Side-chain swaps in a nanobody designed against a bacterial DUF4258 protein

The target is a bacterial DUF4258 domain-containing protein.

Target sequence: MGRRRIARLVKAGEYQMTRHAYDQMIARDIFIRQVEDAVVNGRVAGRWAERDGEKLAIIGERFNGDFIKVVVKDSEIPKVITVCYPYEEID

Starting nanobody (numbered sequentially along the chain): QLQLVESGGGLVQAGGSLRLSCTASGSAGEMGWFRQGPGKEREFVAVIRVSSGSTYYVDSVKGRFTISRDNAKNTLYLQMNSLKSEDTAVYYCAAIRVVGELFRRYWGKGTRVTVSS

The two are predicted to dock like this:
Amino acid sequence: MGRRRIARLVKAGEYQMTRHAYDQMIARDIFIRQVEDAVVNGRVAGRWAERDGEKLAIIGERFNGDFIKVVVKDSEIPKVITVCYPYEEID
Amino acid sequence: QLQLVESGGGLVQAGGSLRLSCTASGSAGEMGWFRQGPGKEREFVAVIRVSSGSTYYVDSVKGRFTISRDNAKNTLYLQMNSLKSEDTAVYYCAAIRVVGELFRRYWGKGTRVTVSS
């Protein structure tokens, strides 16, 4: 299904976010709008296969020169599982 | 269900000011404004995080628009100054409510702003 499907669904508001990702977002003063924009317009920086689907690491600009990394699980309903800075380790 | 009721739209001359309001029937984690101009997709304008008061704006409105919230009245505001014809749009209040791993976006019906030259 891949990157394009995830972007379409996220743009439409048809996705979920884990409590962990939401807490990471709050701690870094990142807004949901910026997470959505990164997923829709950002670049895939990594992907790996999981038992029940792929995970994609997407890096997007939240404002000029400031980037965030969003990890999305490619499931029937996409799920944001990580929101962090690009140089941080993915949980 | 969260209800959002906007008001304050209207016709205003370029360079003028207008204040939009949005009253919410319940709590939300983030509230904001989007707008849709003629023949365009709905676009982000501004957002406020309710818990901290932190704000974020699209570049085209920075310095001209101010988002704010009255917590006691559960009301969101958008103060629009130095209005331009490109600000003509239907303005939508938006809110995000989070329960567990689920969050849901709610939209108001919109209020029309027309900026004349």

All structures here are computed, and each outcome reflects a prediction about the interface rather than a measurement of affinity.

Design 1 makes the swap Tyr56→Gly in the starting nanobody, the first parent. Tyr56, beside CDR2, rests against target Phe31 and Gln34 and hydrogen-bonds to the backbone of target Arg62. The swap is predicted to stabilize the complex, and this design becomes the parent. Glycine only grazes the target, but the binder's Thr55 backbone now bonds to target Asn64, and its Glu30 to the backbone of target Arg33. Removing the ring may let neighboring residues settle closer.

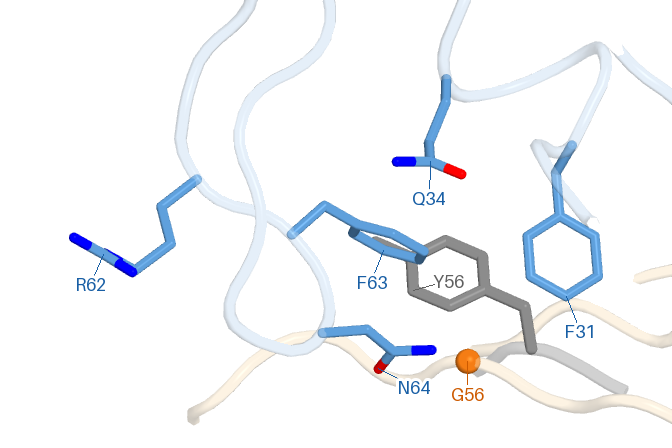
Tyr56→Gly, with the old side chain gray, the new residue orange, and target Phe31, Gln34, Arg62, Phe63 and Asn64 blue. Only one of the repeated predictions is pictured each time, with dashes for its possible hydrogen bonds; the text counts only contacts that most of the models share.

Design 2 carries Ile96→Val + Phe103→Ile in CDR3. Both original residues touch target Ile32, and Phe103 also meets target Tyr15, Met17 and Tyr22. Together the swaps are predicted to stabilize the complex, and both are kept. Val96 still reaches target Ile32, Ile103 retains only target Tyr15, and binder Glu101 shifts from target Gln16 to Thr18. The thinner packing does not readily explain the gain.

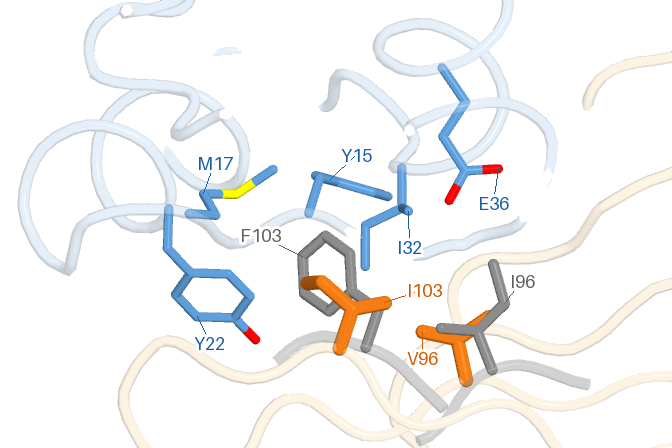
Ile96→Val + Phe103→Ile among target Tyr15, Met17, Tyr22 and Ile32.

In design 3, Gly56→Tyr + Ile103→Phe replaces a glycine that skims target Phe31, Phe63 and Asn64 and an isoleucine that meets target Tyr15. The prediction is a strongly destabilized complex, so the parent stays. Tyr56 lies against target Phe31 and Phe63, and Phe103 against target Tyr15, Met17 and Ile32, but binder Glu30, Phe44 and Glu101 each give up contact. In this parent, the rings may fit at their neighbors' expense.

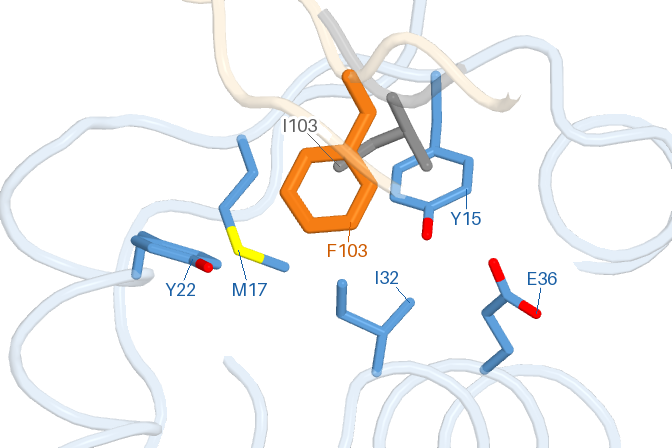
Ile103→Phe beside target Tyr15, Met17, Tyr22 and Ile32.

Design 4 combines Val98→Trp + Arg105→Leu in CDR3, where Val98 touches target Tyr22 and Arg105 forms a salt bridge with target Glu36. The pair is predicted to destabilize the complex greatly and is dropped. Trp98 extends to target Arg19, but the salt bridge disappears, as does the backbone hydrogen bond between binder Glu101 and target Met17. The bulky indole may displace the loop, although its effect is not isolated.

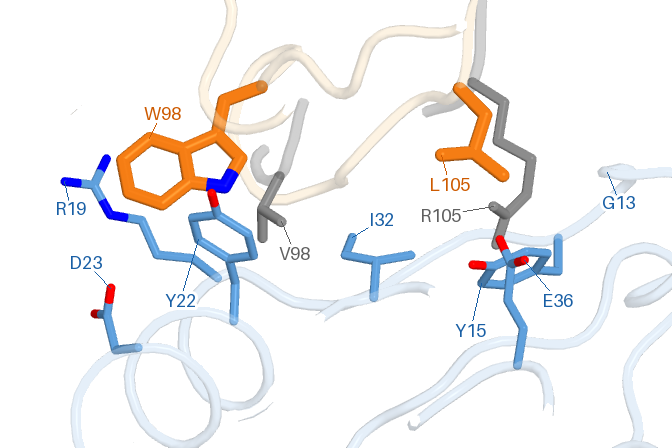
Val98→Trp + Arg105→Leu near target Arg19, Tyr22 and Glu36, with the parent laid onto the new pose.

Design 5 introduces Val96→Gly + Ile103→Phe, at residues that contact target Ile32 and Tyr15, respectively. A large destabilization is predicted, and neither swap is kept. Gly96 loses hold of the target, while Phe103 meets target Met17, Tyr22 and Ile32 and takes over the backbone bond to Met17 from binder Glu101. This suggests that CDR3 has slipped along the target loop.

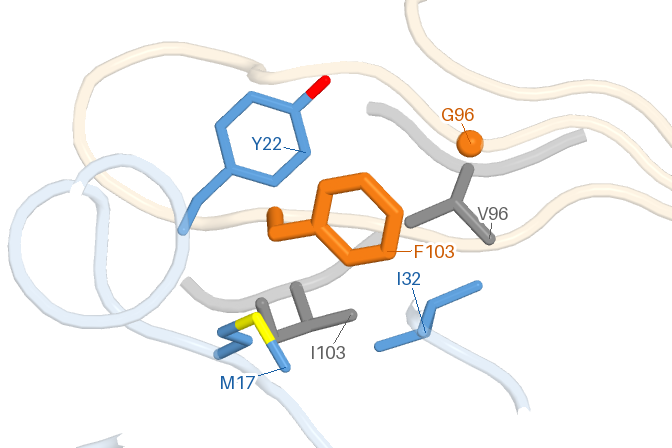
Val96→Gly + Ile103→Phe near target Met17, Tyr22 and Ile32, with the parent superimposed on the new pose.

Design 6 carries Val98→Leu + Leu102→His. In the parent, Val98 leans on target Tyr22 and Leu102 on target Gln16. The combination is predicted to stabilize the complex and becomes the parent. Leu98 spans Arg19 and Tyr22 on a target helix, His102 stays with target Gln16, and binder Ile103 gains target Met17 and Tyr22, although binder Arg49 loses its salt bridge to target Asp29. Leucine's longer reach plausibly helps seat CDR3, but histidine may also contribute.

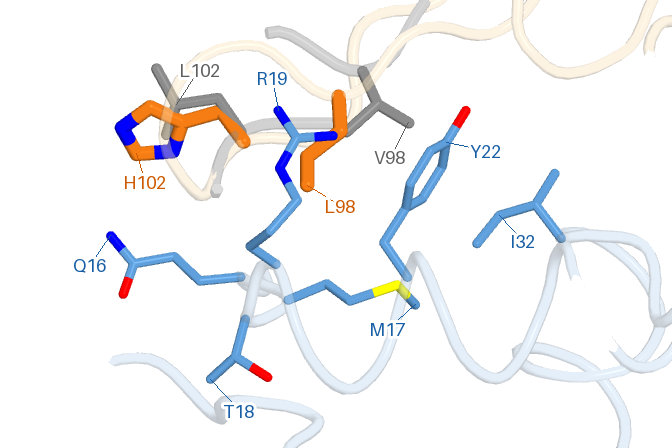
Val98→Leu + Leu102→His with target Gln16, Met17, Arg19 and Tyr22.

Design 7 makes the single CDR2 swap Ser54→His, where serine sits against target Asp29. Predicted stability is essentially unchanged, and the parent is retained. Histidine touches both Asp29 and Phe31 of the target, so there appears to be room for a ring but little reward for it.

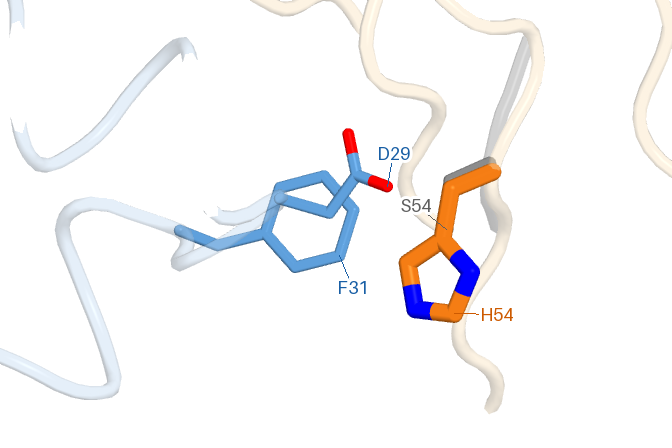
Ser54→His next to target Asp29 and Phe31.

Design 8 pairs Gly29→Pro + Val96→Ile. Gly29, in CDR1, brushes target Tyr22 and Ile26, and Val96 contacts target Ile32. The swaps are predicted neither to stabilize nor to destabilize the complex and are not adopted. Pro29 sits more firmly on the same helical residues, while Ile96 preserves valine's contact. Both seem tolerated, unless opposing effects cancel.

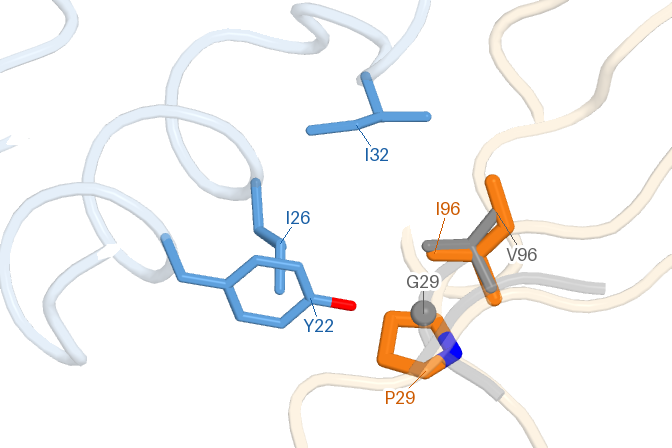
Gly29→Pro + Val96→Ile facing target Tyr22, Ile26 and Ile32.

Design 9 introduces Glu30→Lys + Ser54→Phe. Glu30, in CDR1, lies along target Phe31 and Ile32 and hydrogen-bonds to the latter's backbone, while Ser54 touches target Asp29. The pair is predicted to destabilize the complex severely and is discarded. No reliable pose emerges, so new contacts cannot be assigned. Lysine cannot accept a hydrogen bond from a backbone amide as glutamate can, a plausible cause, though phenylalanine may share the blame.

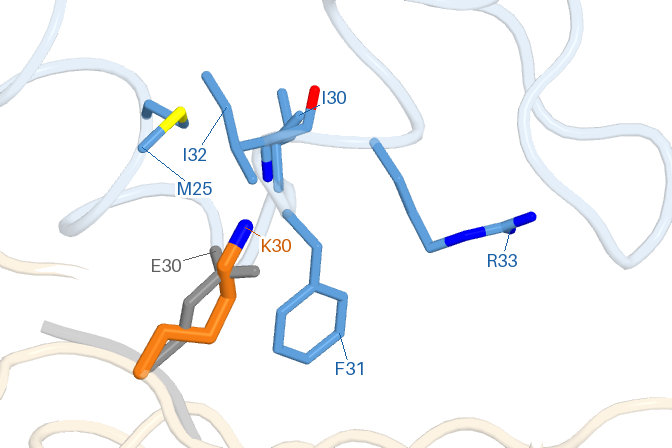
Glu30→Lys laid onto the parent's pose, near target Phe31, Ile32 and Arg33.

Design 10 applies Gly56→Tyr + Ile103→Phe to the current parent, whose Gly56 grazes target Phe31 and whose Ile103 nestles among target Tyr15, Met17, Tyr22 and Ile32. The complex is predicted to be about as stable as before, and the parent stands. Phe103 keeps the same partners, and Tyr56 meets target Phe31 and Gln34. These swaps were very costly in design 3, so their effect appears to depend on the residues at binder positions 98 and 102.

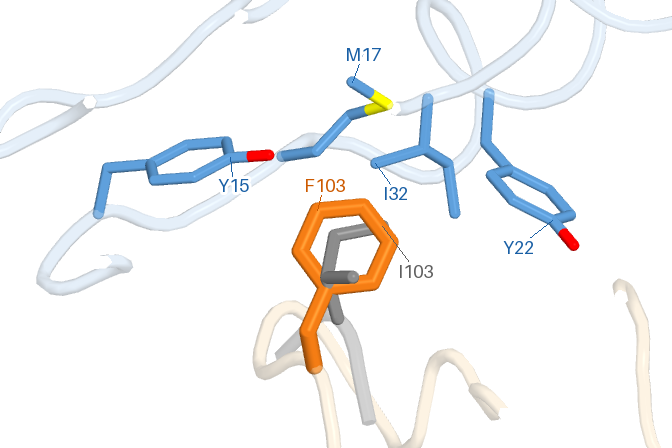
Ile103→Phe amid target Tyr15, Met17, Tyr22 and Ile32.

Design 11 carries Arg105→Leu alone, replacing the salt-bridge partner of target Glu36. No appreciable change in stability is predicted, and arginine stays. Leu105 makes no lasting contact with the target, which suggests that the bridge is dispensable here. It also points toward Trp98 as the difficulty in design 4, although that parent was different.

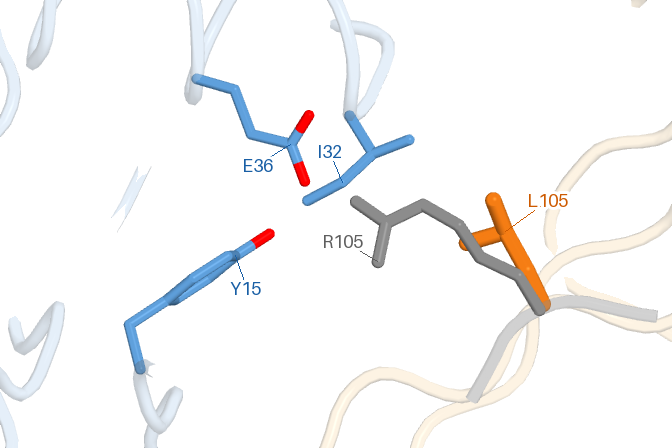
Arg105→Leu with target Tyr15, Ile32 and Glu36.

In design 12, Glu30→Asp shortens the acid that touches target Phe31 and Ile32 and bonds to the Ile32 backbone. This swap is predicted to destabilize the complex and is rejected. Asp30 still meets target Phe31 but loses both the packing and the hydrogen bond with Ile32. Because the charge is preserved, glutamate's reach to the start of this target helix is probably what matters.

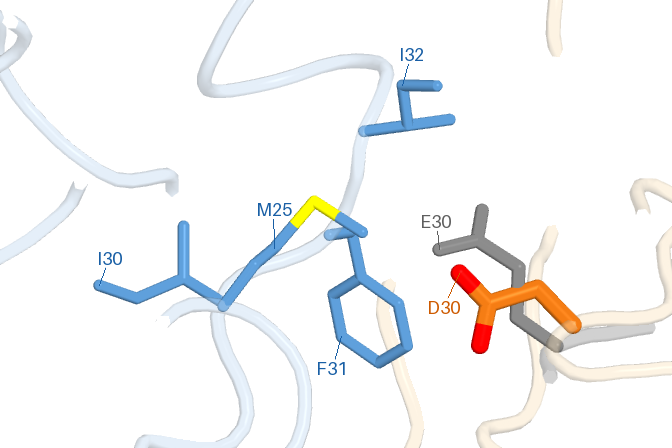
Glu30→Asp beside target Met25, Ile30, Phe31 and Ile32.

Design 13 combines Gly100→Ile + Glu101→Trp. Gly100 has no persistent partner, whereas Glu101 pairs backbone to backbone with target Met17, touches target Met17 and Thr18, and forms a salt bridge with target Lys79. Destabilization is predicted, leaving the parent in place. Trp101 preserves the backbone bond and rests on target Gln16 and Lys79, while Ile100 remains unengaged. The cost could come from the lost charge pair or from losing glycine's flexibility in the loop.

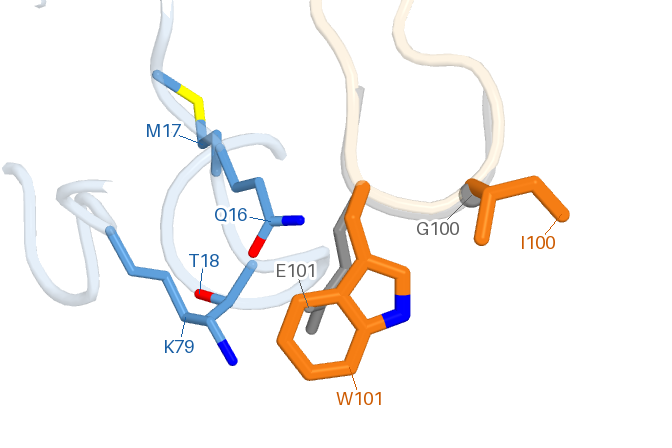
Gly100→Ile + Glu101→Trp near target Gln16, Met17, Thr18 and Lys79.

Design 14 makes Glu30→Val + Ser52→Arg. Glu30 hydrogen-bonds to the backbone of target Ile32, and Ser52, in CDR2, to target Asp29. The swaps are predicted to destabilize the complex sharply and are not carried forward. The binder cannot be placed with confidence. Valine lacks glutamate's length and its carboxylate, consistent with the earlier swaps at this position, but the large arginine may also interfere.

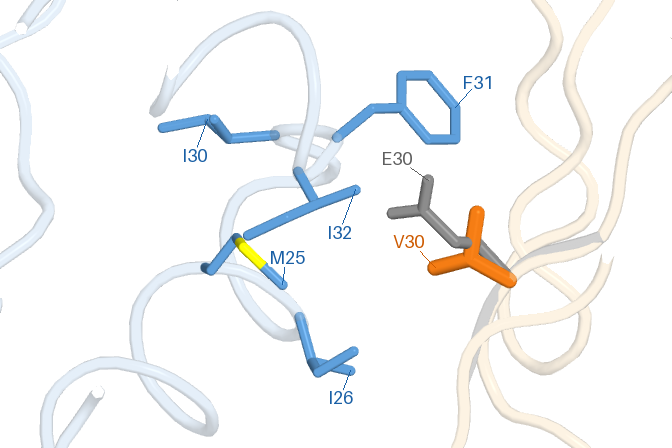
Glu30→Val superimposed on the parent's pose, with target Ile30, Phe31 and Ile32.

Design 15 carries Arg49→Leu + Leu98→Val. Arg49, in CDR2, stretches across target Ile26 and Phe31 and bonds to the backbone of target Ile30, while Leu98 touches target Arg19 and Tyr22. The complex is predicted to be destabilized, so the parent remains. Leu49 keeps the packing but cannot form the hydrogen bond. Val98 loses target Arg19, and binder Ile103 withdraws from target Met17 and Tyr22, reversing gains from design 6. Either swap could be responsible.

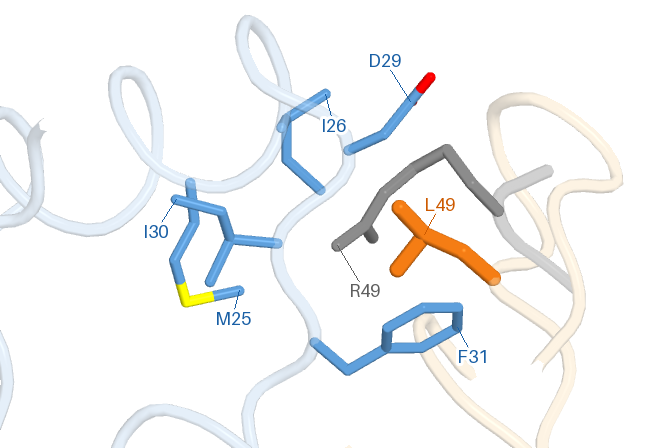
Arg49→Leu among target Ile26, Asp29, Ile30 and Phe31.

Design 16 introduces Ile103→Tyr + Arg105→Tyr. Ile103 occupies the target patch formed by Tyr15, Met17, Tyr22 and Ile32, and Arg105 pairs with target Glu36. The tyrosines are predicted to destabilize the complex and are set aside. Tyr105 hydrogen-bonds to target Glu36, but Tyr103 loses target Tyr22, and binder Leu98 loses target Arg19. Since position 105 tolerates leucine, a polar hydroxyl in the largely hydrophobic patch is the likelier, though unproven, cause.

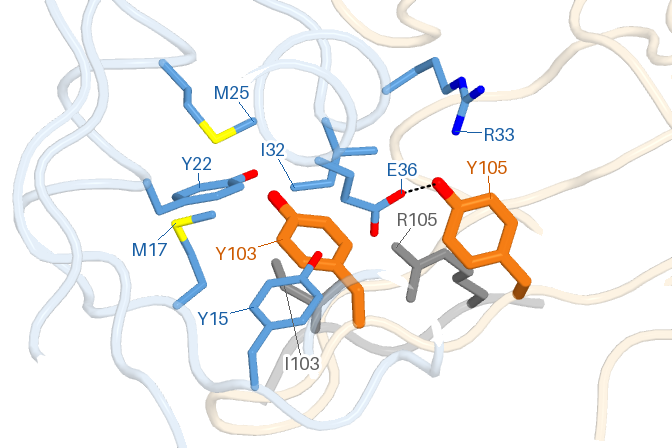
Ile103→Tyr + Arg105→Tyr with target Tyr15, Met17, Tyr22, Ile32 and Glu36.

Design 17 pairs Arg49→Lys + Arg97→Gly. Arg49 contacts target Ile26, Phe31 and the Ile30 backbone, while Arg97, in CDR3, only skims target Tyr22. The predicted destabilization is large, and the parent is kept. Lys49 maintains the backbone bond but leaves target Ile26, Gly97 has no steady partner, and binder Ile103 loses target Tyr22 and Ile32. Lysine may be a poor substitute for the flat guanidinium group, or glycine may loosen CDR3.

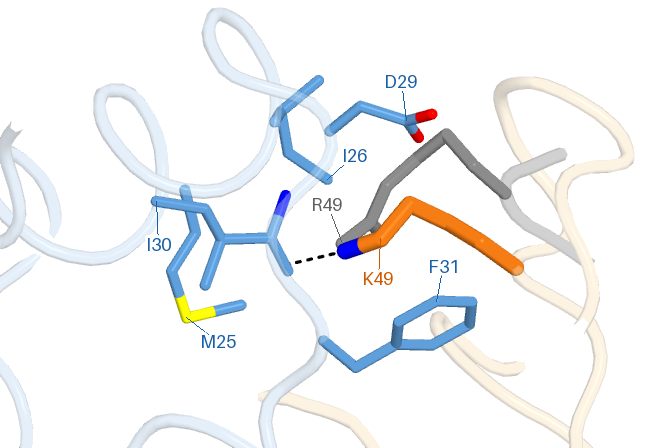
Arg49→Lys beside target Ile26, Asp29, Ile30 and Phe31.

In design 18, Ser52→Thr + Arg97→Tyr replaces the serine bonded to target Asp29 and the arginine that brushes target Tyr22. This pair is predicted to destabilize the complex and is dropped. Thr52 scarcely reaches target Asp29, which bonds to binder Ser54 instead, and Tyr97 does not engage the target. Binder Ile103 again loses target Tyr22 and Ile32, hinting that Arg97 supports the loop's shape.

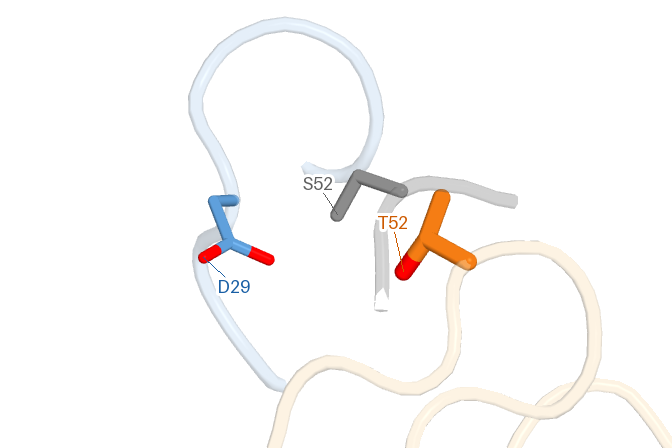
Ser52→Thr next to target Asp29.

Design 19 makes Ser52→Glu alone, at the same hydrogen-bond partner of target Asp29. The swap is predicted to destabilize the complex, and serine is retained. Glu52 brings its negative charge close to that aspartate, and binder Ile103 loses target Met17 and Tyr22. Trading a hydrogen bond for charge repulsion is the likely explanation.

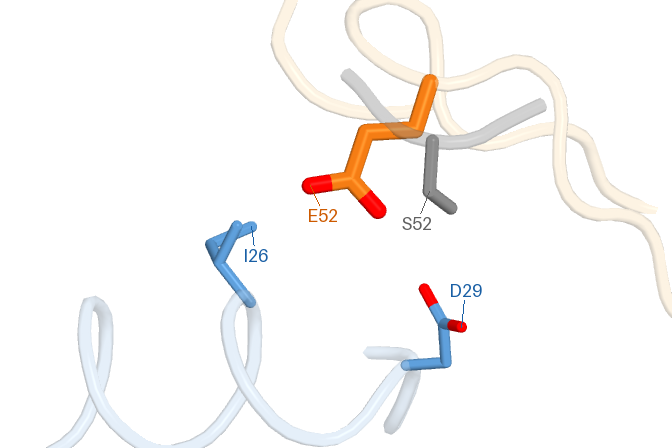
Ser52→Glu near target Ile26 and Asp29.

The best overall is design 6, which carries Tyr56→Gly + Ile96→Val + Val98→Leu + Leu102→His + Phe103→Ile. Its interface is modelled with confidence, and its complex is predicted to be far more stable than the starting one.

Final sequence: QLQLVESGGGLVQAGGSLRLSCTASGSAGEMGWFRQGPGKEREFVAVIRVSSGSTGYVDSVKGRFTISRDNAKNTLYLQMNSLKSEDTAVYYCAAVRLVGEHIRRYWGKGTRVTVSS

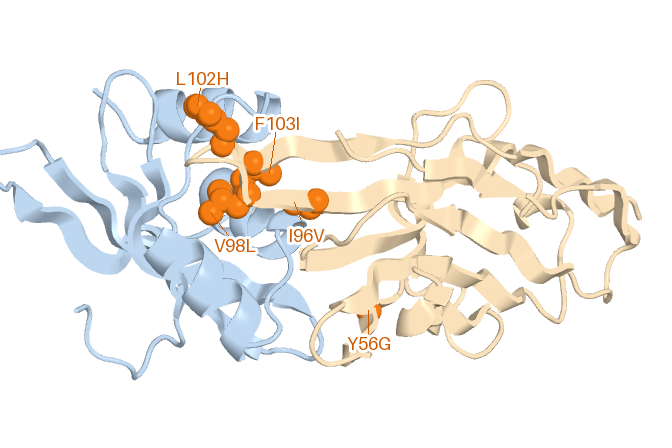
The final complex, with the target pale blue, the binder pale orange and the side chains that differ from the start as orange spheres.

The predictions favor a binder that hydrogen-bonds to the target's exposed backbone and covers its hydrophobic patch with medium-sized side chains. The clearest preferences are glutamate at binder position 30, long enough to reach the backbone of target Ile32, and a small hydrogen-bond donor, serine, at position 52 opposite target Asp29. Paired swaps also support binder Arg49 against the target Ile30 backbone and binder Glu101 beside target Met17 and Lys79. The binder's aliphatic Val96, Leu98 and Ile103 suit the surface around target Tyr15, Met17, Tyr22 and Ile32, with binder Arg97 possibly bracing their loop. Glycine is favored at binder position 56, though its advantage appears to depend on context, while His54 and Leu105 are tolerated.

The predictions argue against shortening binder Glu30 or placing an acid at position 52. Less certainly, because these swaps came in pairs, they disfavor removing the binder's carboxylates at 30 or 101, replacing Arg49, or introducing glycine at 96 or 97, tryptophan at 98 or tyrosine at 103.